The target is the TIGR04076 family protein from Archaeoglobales.
Target sequence: MRLCITVEKVEGTCAAGYKKGDSFYFENFLVKSEIPVCIHALSAMQNIIYALSHGINPLGTEKVYVRCPDPGGSLGAGSVLFKINIESVVDD
Starting antibody Fv, numbered sequentially along each chain, with H: for heavy and L: for light: VH: QVQLVQSGAEVKKPGSSVKVSCKASGYTFTDGDINWVRQAPGQGLEWMGWIQLIMGFIYYNPKFKGRVTITADKSTSTAYMELSSLRSEDTAVYYCARDEDHSDFAYWGQGTTVTVSS VL: DIVMTQSPDSLAVSLGERATINCRSSQSLQTRNGLNQLEWYQQKPGQPPKLLIYKASKRASGVPDRFSGSGSGTDFTLTISSLQAEDVAVYYCFHDPGDTDTFGGGTKVEIK

Modelled complex:
């Protein structure tokens, strides 16, 4: 089981430069990413990632969303909505 | 058998508002997010906004922000789009559409014609 | 804002011949992972649009093999390898960057 974290919506200017479809993974208690992962984004979602990794889905839904304000360097005013999907590990 | 059934055609005066409904059936309403898209006569498609039904996130096309309001009623499995301060340029067919994993617009309503005329 | 430009505005193609539709974006449609976030929709007269292609090249369920998508970055193509009478429609490219969804202006395909 792994978690796929994908950008769904971006509001305003994102200092991290995220666009819809940008994604990274959480597997075996590690973040696996070919793209930069914003530490504010990770901090905003770590509790839900921890619960999902232990088989607890607090929303009981197929789709789990987390919104993260992006306070980037030059007073970033954007926010990013992330979607978290639970995936089987069969894709690799 | 995902179905999105929209309210009927409307004729409106400039300056008024219109509220279009989109009733979903054939699935659990909160499993799919709803987009609104419009199409003026002889023109292309224009995205208006999106609502996430579980947590209530709403995003609007900035070109419509301030005039468009998107809501939903989970108890009736119905999404709504209200466009205010109507102008003749708002004459269009208005669609609701449900997403799925790979597409924002996997399933479409039949469309609602709104005519704005003096 | 991302501008999506389709060409041609219309084309007429003989039955069984190839139809080619182009979509150009003002900015790259690739994610940072290198995935192309472009979709193609078909709209027949009097009907809502229907999804044909997602991720630039993947056919949606139930879409015939004659439809294919290609391209990357800023330049994308929808190809109908052998035009059928039922393929008379307007075709739109679409991109969602996460803030403002953008459709191309459309390409009307007719039988010559």
């Amino acid at each position: 089981m792994r978690l796929c974290i994908t950008v769904e919506k971006v509001e305003g200017t994102c200092a991290a430069g995220y666009k819809k479809g940008d994604s990274f993974y959480f597997e075996n208690f590690l973040v696996k990413s070919e793209i930069p992962v914003c530490i504010h984004a990770l901090s905003a979602m770590q509790n839900i990632i921890y619960a999902l990794s232990h088989g607890i889905n607090p929303l009981g839904t197929e789709k789990v969303y987390v919104r993260c304000p992006d306070p980037g360097g030059s007073l970033g005013a954007g926010s990013v909505l992330f979607k978290i999907n639970i995936e089987s590990v069969v894709d690799d | 058998q995902v179905q999105l059934v929209q309210s009927g055609a409307e004729v409106k005066k400039p300056g008024s508002s219109v509220k279009v409904s989109c009733k979903a059936s054939g699935y659990t309403f909160t499993d799919g997010d709803i987009n609104w898209v419009r199409q003026a006569p002889g023109q292309g498609l224009e995205w208006m906004g999106w609502i996430q039904l579980i947590m209530g996130f709403i995003y609007y096309n900035p070109k419509f922000k301030g005039r468009v309001t998107i809501t939903a009623d989970k108890s009736t499995s119905t999404a709504y789009m209200e466009l205010s301060s109507l102008r003749s340029e708002d004459t269009a067919v208005y669609y609701c559409a449900r997403d799925e994993d790979h597409s924002d617009f996997a399933y479409w309503g039949q469309g609602t014609t709104v005519t704005v005329s003096s | 804002d991302i501008v999506m430009t389709q060409s041609p505005d219309s084309l007429a193609v003989s039955l069984g011949e190839r139809a080619t539709i182009n979509c150009r974006s003002s900015q790259s449609l690739q994610t940072r992972n290198g995935l192309n976030q472009l979709e193609w929709y078909q709209q027949k007269p009097g009907q809502p649009p229907k999804l044909l292609i997602y991720k630039a090249s993947k056919r949606a369920s139930g879409v015939p093999d004659r439809f294919s998508g290609s391209g990357s970055g800023t330049d994308f193509t929808l190809t109908i390898s052998s035009l059928q009478a039922e393929d008379v429609a307007v075709y739109y490219c679409f991109h969602d960057p996460g803030d403002t969804d953008t459709f191309g202006g459309g390409t009307k395909v007719e039988i010559k």
Everything here, structures and outcomes alike, is computed; nobody has measured binding for any of these designs.

The first mutant carries one substitution in CDR-H2, H:M55Q, and it comes out ahead in the prediction. In the starting design, H:M55 rests against the target's Y65. The glutamine keeps that contact, adds L59 of the target, and its side chain hydrogen-bonds to the backbone of Y65. A plausible reason is polarity: glutamine can make that hydrogen bond and methionine's side chain can't. H:M55Q goes into the baseline.

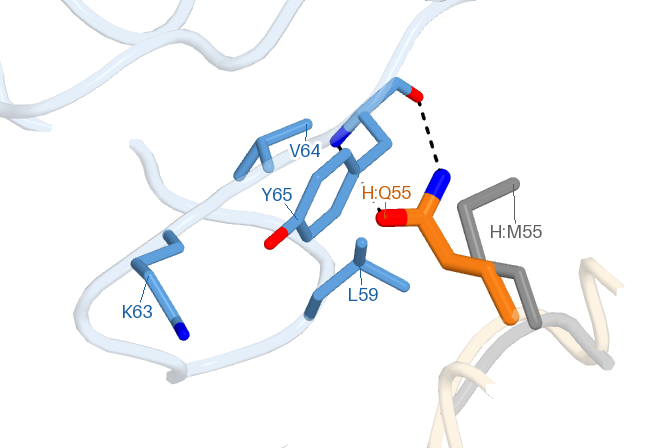
H:M55Q, with the old side chain gray, the new one orange, and the target's L59, K63, V64 and Y65 blue. Here and below, any dashes link polar atoms that lie close in one sampled model; the discussion ignores those that don't recur across predictions.

Now the same position again, with a large aromatic: H:Q55W. This one is inferior by the score. The tryptophan sits against V64 and Y65 of the target, but the contact with L59 and the hydrogen bond to the backbone of Y65 are both gone. It seems that extra ring surface doesn't make up for them. Because this substitution is alone, the comparison is a clean one. The baseline keeps H:Q55.

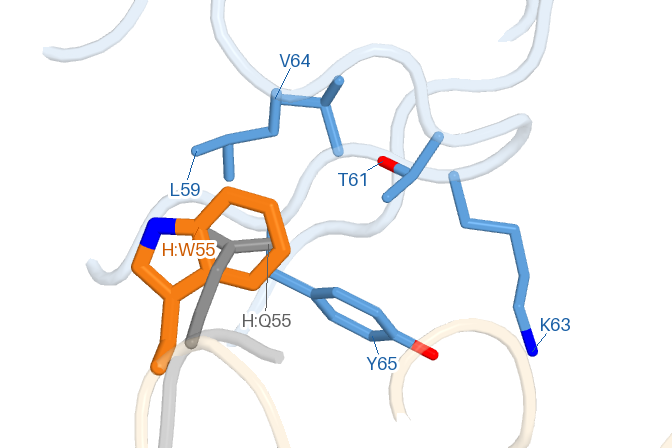
Close-up of H:Q55W with the target's L59, T61, K63, V64 and Y65.

Next, three substitutions together: H:Q52E and H:I54L in CDR-H2, and L:R32L in CDR-L1. Computed binding goes up. H:E52 touches the target's Y65 just as the glutamine did. H:L54 still meets T61 and now reaches K63. L:R32 gives up a side-chain hydrogen bond to the backbone of A16, while L:L32 keeps contact with G17, D22 and I35 and adds Y18. Perhaps a nonpolar side chain simply suits I35 and Y18 better than a charged one. Elsewhere H:D99 loses its salt bridge with K63, so the gain is a net effect, and we can't say which substitution earns it. All three join the baseline.

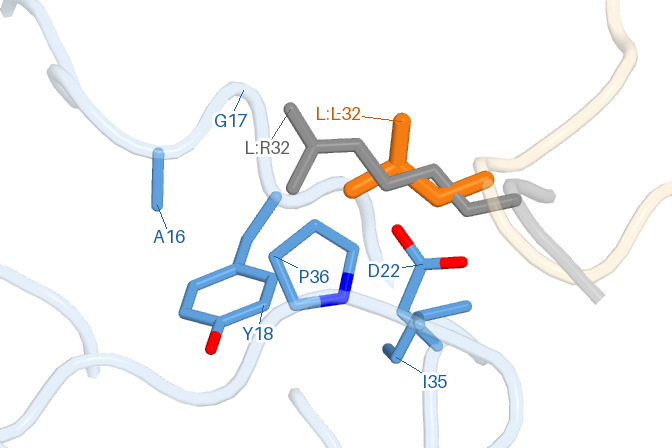
Close-up of L:R32L with the target's A16, G17, Y18, D22, I35 and P36.

The next mutant has four: H:D33S in CDR-H1, H:F57K and H:Y59D in CDR-H2, and L:D96E in CDR-L3. It underperforms in silico, and by a large margin. In the baseline, H:D33 pairs with the target's K63 and hydrogen-bonds to Y65, though it also lies near the like-charged E8. H:F57 covers Y65, R67 and L81; H:Y59 covers K9, E11 and L81; L:D96 forms salt bridges with K9 and K20. The modelled complex has no reliable placement for the mutant, so there are no new contacts to read. One likely contributor is the loss of two aromatic rings from a surface they cover well. The baseline stays.

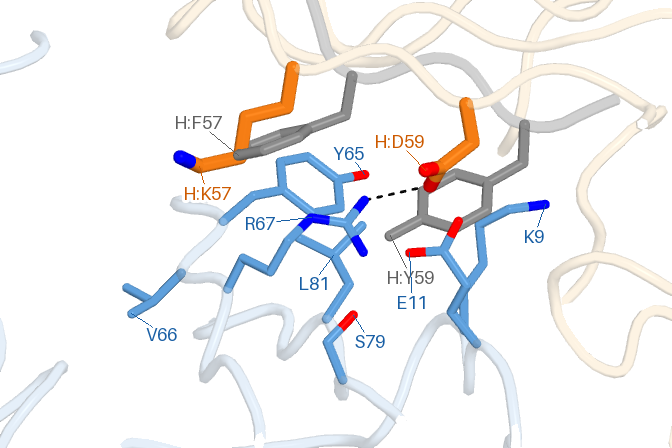
Close-up of H:F57K and H:Y59D with the target's K9, E11, Y65, V66, R67, S79 and L81.

Then H:W50M and H:L54R in CDR-H2, with L:N33S in CDR-L1. Predicted affinity is far lower. H:W50 spans E8, K9, Y65 and L81 of the target; the methionine keeps only K9. H:R54 holds on to T61 but drops K63. L:S33, by contrast, retains the hydrogen bonds to D22 and S23 and loses only its contact with I35. The heavy-chain losses look more serious, probably because methionine is smaller than tryptophan and can't cover the same area. The mutant is set aside.

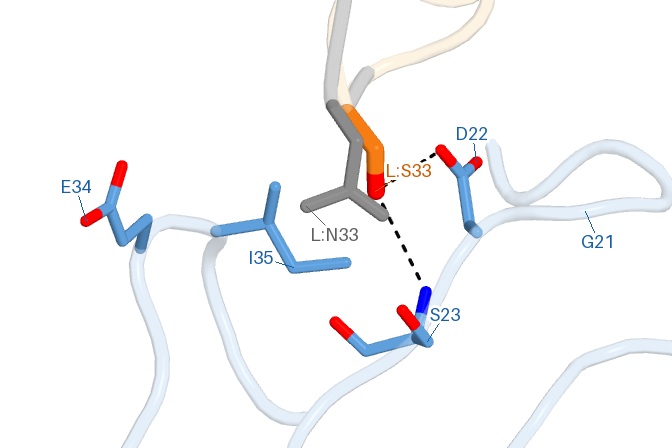
Close-up of L:N33S with the target's G21, D22, S23, E34 and I35.

Staying on the light chain, we have L:N33R and L:L35K in CDR-L1 and L:D99E in CDR-L3. The mutant falls behind in the prediction. L:N33 hydrogen-bonds to D22 and to the backbone of S23; L:R33 only grazes that region, even with the target's acidic D22 and E34 close by. L:L35 has little contact to lose, and L:K35 has none. L:E99 does gain contact with V10. The likeliest cost is the pair of lost hydrogen bonds, which arginine's charge doesn't replace. Nothing carries over.

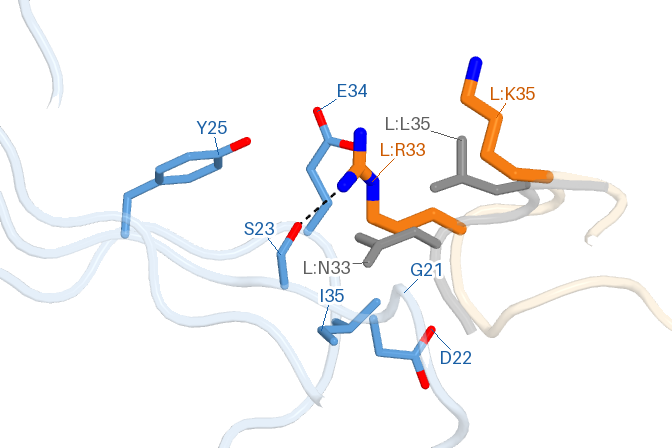
Close-up of L:N33R and L:L35K with the target's G21, D22, S23, Y25, E34 and I35.

Three more: H:D33N in CDR-H1, L:T31N in CDR-L1 and L:D99L in CDR-L3. This mutant outperforms the baseline in silico. H:N33 keeps the hydrogen bond to the target's Y65 but loses the salt bridge with K63, while H:D101 now pairs with K63 and K83. L:N31 trades a hydrogen bond to D22 for one to the backbone of G21. L:L99 meets E11, where the aspartate barely reached V10. Removing a negative charge from beside E8 may well help, but the three effects aren't separated. All three are carried forward.

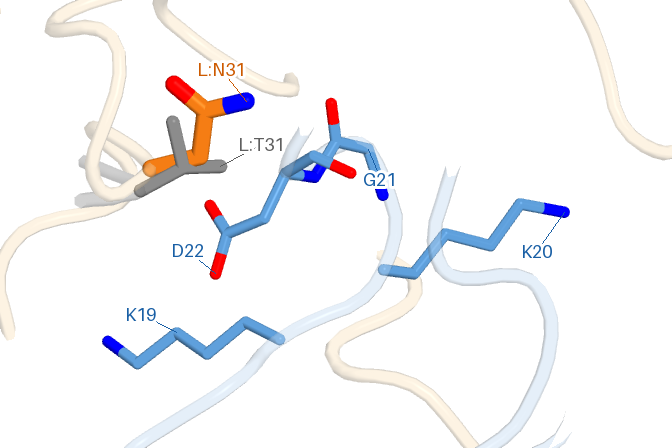
Close-up of L:T31N with the target's K19, K20, G21 and D22.

Back to CDR-H2 with H:W50Q and H:Q55I, plus L:L99F in CDR-L3. Computed binding goes down sharply. Again the model gives no trustworthy placement, so we know only what was there before: H:W50 on E8, K9 and L81, H:Q55 hydrogen-bonded to the backbone of Y65, and L:L99 on E11. Isoleucine's side chain can't make that hydrogen bond, which may be part of the problem. The baseline is unchanged.

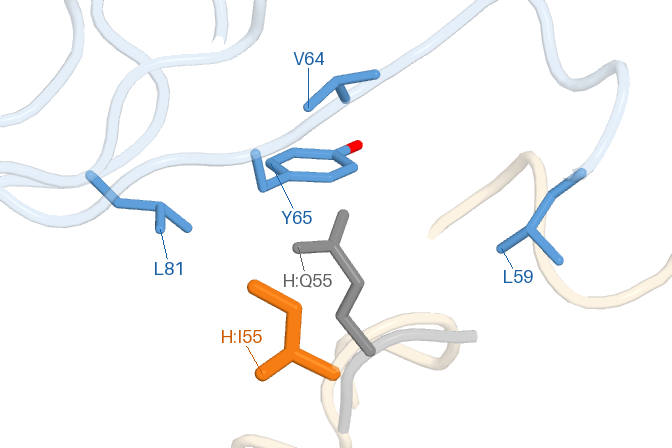
Close-up of H:Q55I with the target's L59, V64, Y65 and L81.

The next mutant combines H:L54P and H:Y59R in CDR-H2 with L:L99V in CDR-L3. It is far inferior by the score. H:Y59 lies on the target's K9, E11 and L81 and hydrogen-bonds to R67; H:R59 merely brushes K9 and E11. H:P54 still finds T61, and L:V99 shifts from E11 to V10. New polar contacts appear, including a salt bridge between L:D101 and K9, yet they don't rescue the score. Arginine probably suffers from placing positive charge near K9 and R67. We keep the baseline.

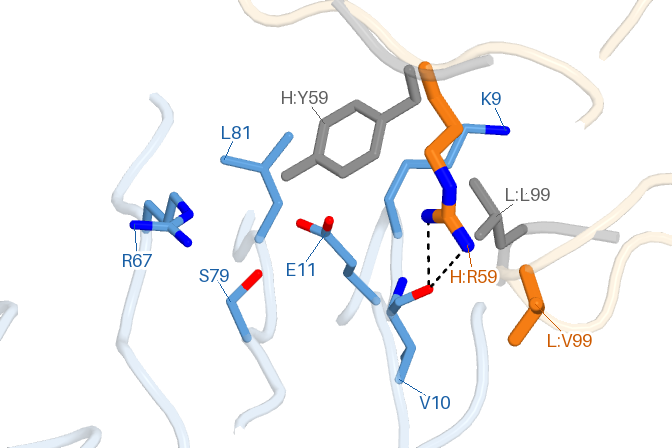
Close-up of H:Y59R and L:L99V with the target's K9, V10, E11, R67, S79 and L81.

Now H:W50I in CDR-H2, L:L32F in CDR-L1 and L:D96N in CDR-L3. Predicted affinity drops a long way. H:I50 hardly touches K9. L:F32 actually gains neighbors, adding A16, G17 and P36 of the target. L:N96 still rests on K20 but loses the salt bridges with K9 and K20, as expected for a neutral side chain. Two backbone hydrogen bonds from CDR-L3, to K20 and V10, vanish as well. More contact at one position evidently isn't enough here. The mutant is dropped.

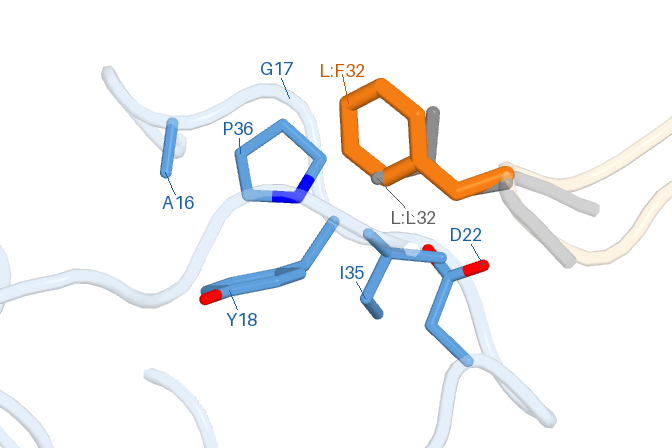
Close-up of L:L32F with the target's A16, G17, Y18, D22, I35 and P36.

Next come H:Q55E and H:Y59N in CDR-H2, with L:N31H in CDR-L1. The mutant comes out far behind in the prediction, and its pose is too uncertain to interpret. What it puts at risk is clear enough: the H:Q55 contacts with L59 and Y65, the H:Y59 contacts with K9, E11, L81 and R67, and the L:N31 contacts with G21 and D22. Asparagine is too small to cover what tyrosine does, which may contribute. The baseline holds.

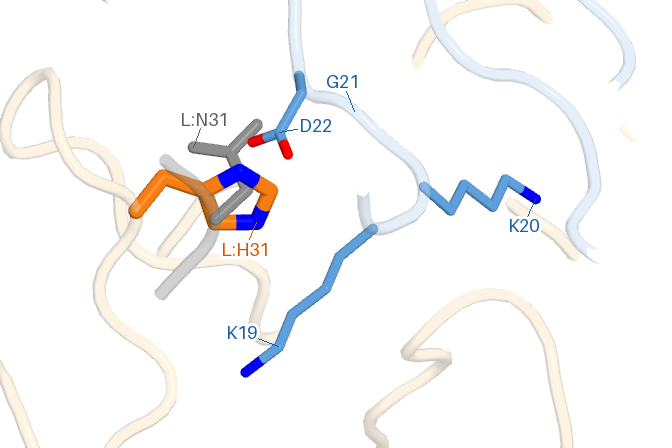
Close-up of L:N31H with the target's K19, K20, G21 and D22.

Here is a mutant with H:F57Y in CDR-H2 and three substitutions in CDR-L3: L:P97I, L:G98V and L:T100P. It is superior by the score. H:Y57 keeps every contact of the phenylalanine, on Y65, R67 and L81. L:I97 adds contact with K19 and retains its backbone hydrogen bond with K20. L:V98 exchanges a backbone hydrogen bond with V10 for side-chain contact with V10 and K19. L:P100 touches nothing on the target. Larger aliphatic side chains in CDR-L3 plausibly bury more surface, though H:F57Y can't be ruled out as a contributor. All four enter the baseline.

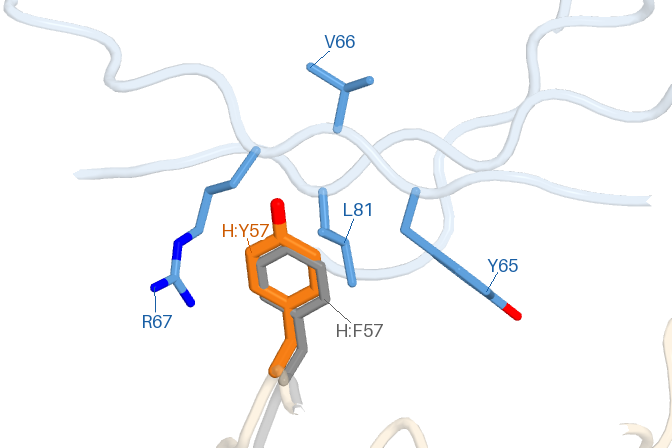
Close-up of H:F57Y with the target's Y65, V66, R67 and L81.

We turn to the heavy chain alone: H:I34M in CDR-H1, and H:D101E and H:D104P in CDR-H3. Computed binding is essentially unchanged. Position H:34 makes no steady contact either way, and H:E101 preserves the salt bridge with the target's K83. H:P104, however, loses salt bridges with both K9 and K20. The contacts don't explain why that loss leaves the score level. The baseline is retained.

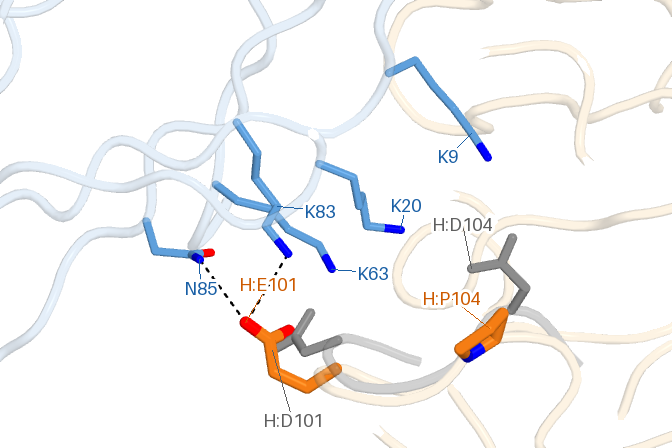
Close-up of H:D101E and H:D104P with the target's K9, K20, K63, K83 and N85.

On the light chain, L:N33Q and L:Q37M in CDR-L1 come with L:A60V in CDR-L2. This mutant also scores level with the baseline. L:Q33 keeps the hydrogen bonds to D22 and S23 and adds contact with I35. L:M37 loses a side-chain hydrogen bond to the backbone of K20 but still rests on that lysine. Position L:60 is away from the target. A small gain and a small loss may be canceling. None of this is carried forward.

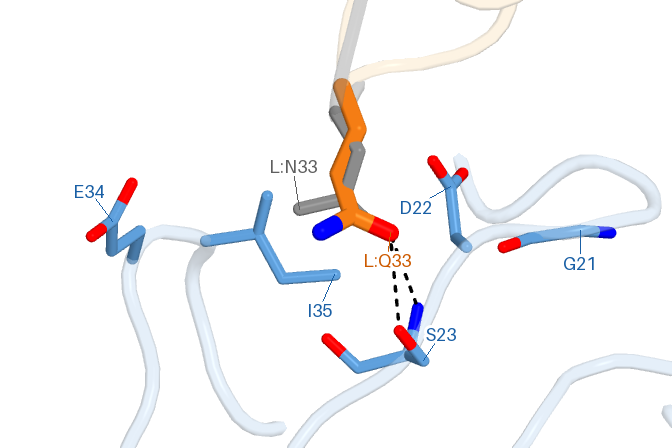
Close-up of L:N33Q with the target's G21, D22, S23, E34 and I35.

Four substitutions follow: H:D101G and H:D104L in CDR-H3, L:N33Y in CDR-L1 and L:I97D in CDR-L3. The mutant underperforms badly in silico. H:G101 loses the salt bridge with K83, and H:L104 barely reaches K9 and K20. L:Y33 gains contact with I35 but loses its backbone hydrogen bond to D22. L:D97 pairs with K19, yet its backbone hydrogen bond with K20 disappears. Losing two acids that face lysines is a reasonable suspect, H:D101 especially, since glutamate there kept the charge at no net cost. The baseline stands.

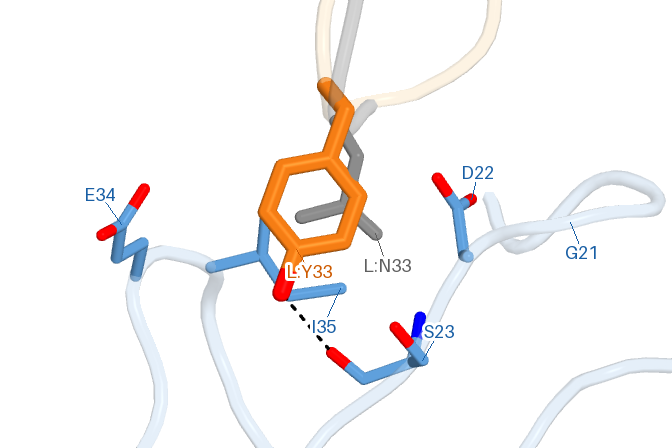
Close-up of L:N33Y with the target's G21, D22, S23, E34 and I35.

Finally, H:Y59N in CDR-H2 joins L:I97L and L:L99E in CDR-L3. Predicted affinity is lower. H:N59 keeps the hydrogen bond to R67 but leaves K9, E11 and L81 uncovered. L:L97 reproduces the isoleucine's contacts. L:E99 keeps K9 and its backbone hydrogen bond with V10, but loses contact with E11, perhaps because both are acidic. The baseline doesn't move.

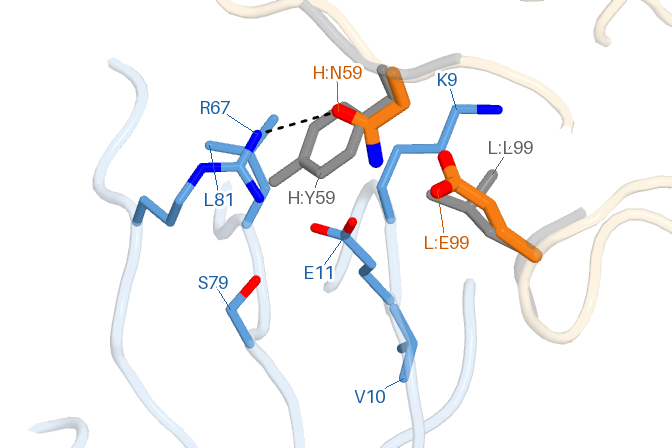
Close-up of H:Y59N and L:L99E with the target's K9, V10, E11, R67, S79 and L81.

So the best design is the mutant that introduced H:F57Y, L:P97I, L:G98V and L:T100P, on top of the earlier gains. It is predicted to be far better than the start, with moderate confidence in its interface.
Final design, heavy and light chains: VH: QVQLVQSGAEVKKPGSSVKVSCKASGYTFTDGNINWVRQAPGQGLEWMGWIELLQGYIYYNPKFKGRVTITADKSTSTAYMELSSLRSEDTAVYYCARDEDHSDFAYWGQGTTVTVSS VL: DIVMTQSPDSLAVSLGERATINCRSSQSLQNLNGLNQLEWYQQKPGQPPKLLIYKASKRASGVPDRFSGSGSGTDFTLTISSLQAEDVAVYYCFHDIVLPDTFGGGTKVEIK

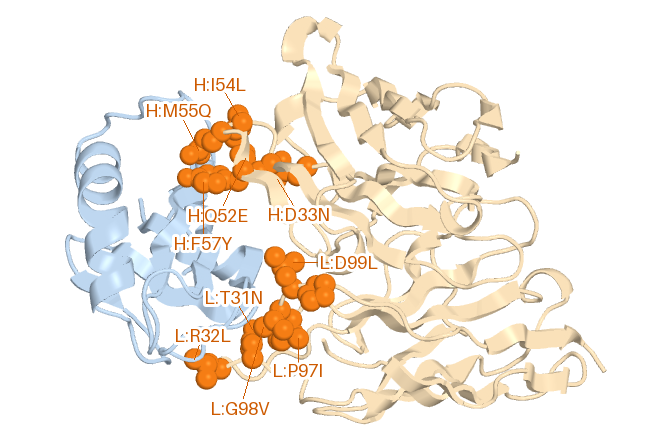
The whole final complex, with the target pale blue, the binder pale orange, and side chains that differ from the start as orange spheres.

What does this target want from a binder? The predictions favor aromatic cover over the patch formed by K9, Y65, R67 and L81: tryptophan at H:50, phenylalanine or tyrosine at H:57, tyrosine at H:59. Every replacement of H:W50 or H:Y59 sits in a losing mutant, though always with company. At H:55 the evidence is cleanest: glutamine, which hydrogen-bonds to the backbone of Y65, beats both methionine and tryptophan.

The target's lysines favor acids at L:96 and H:101. H:D104 also pairs with lysines, but proline there came at no net cost. In CDR-L1, asparagine or glutamine at L:33 preserves the hydrogen bonds to D22 and S23, and leucine suits L:32. In CDR-L3, aliphatic side chains look favorable at L:97 and L:98, and leucine at L:99.

What to avoid, with the caution that grouped substitutions demand: small or charged side chains at H:59, positive charge near K9 and R67, negative charge near E8 and E11, and any trade that gives up an established hydrogen bond merely for bulk.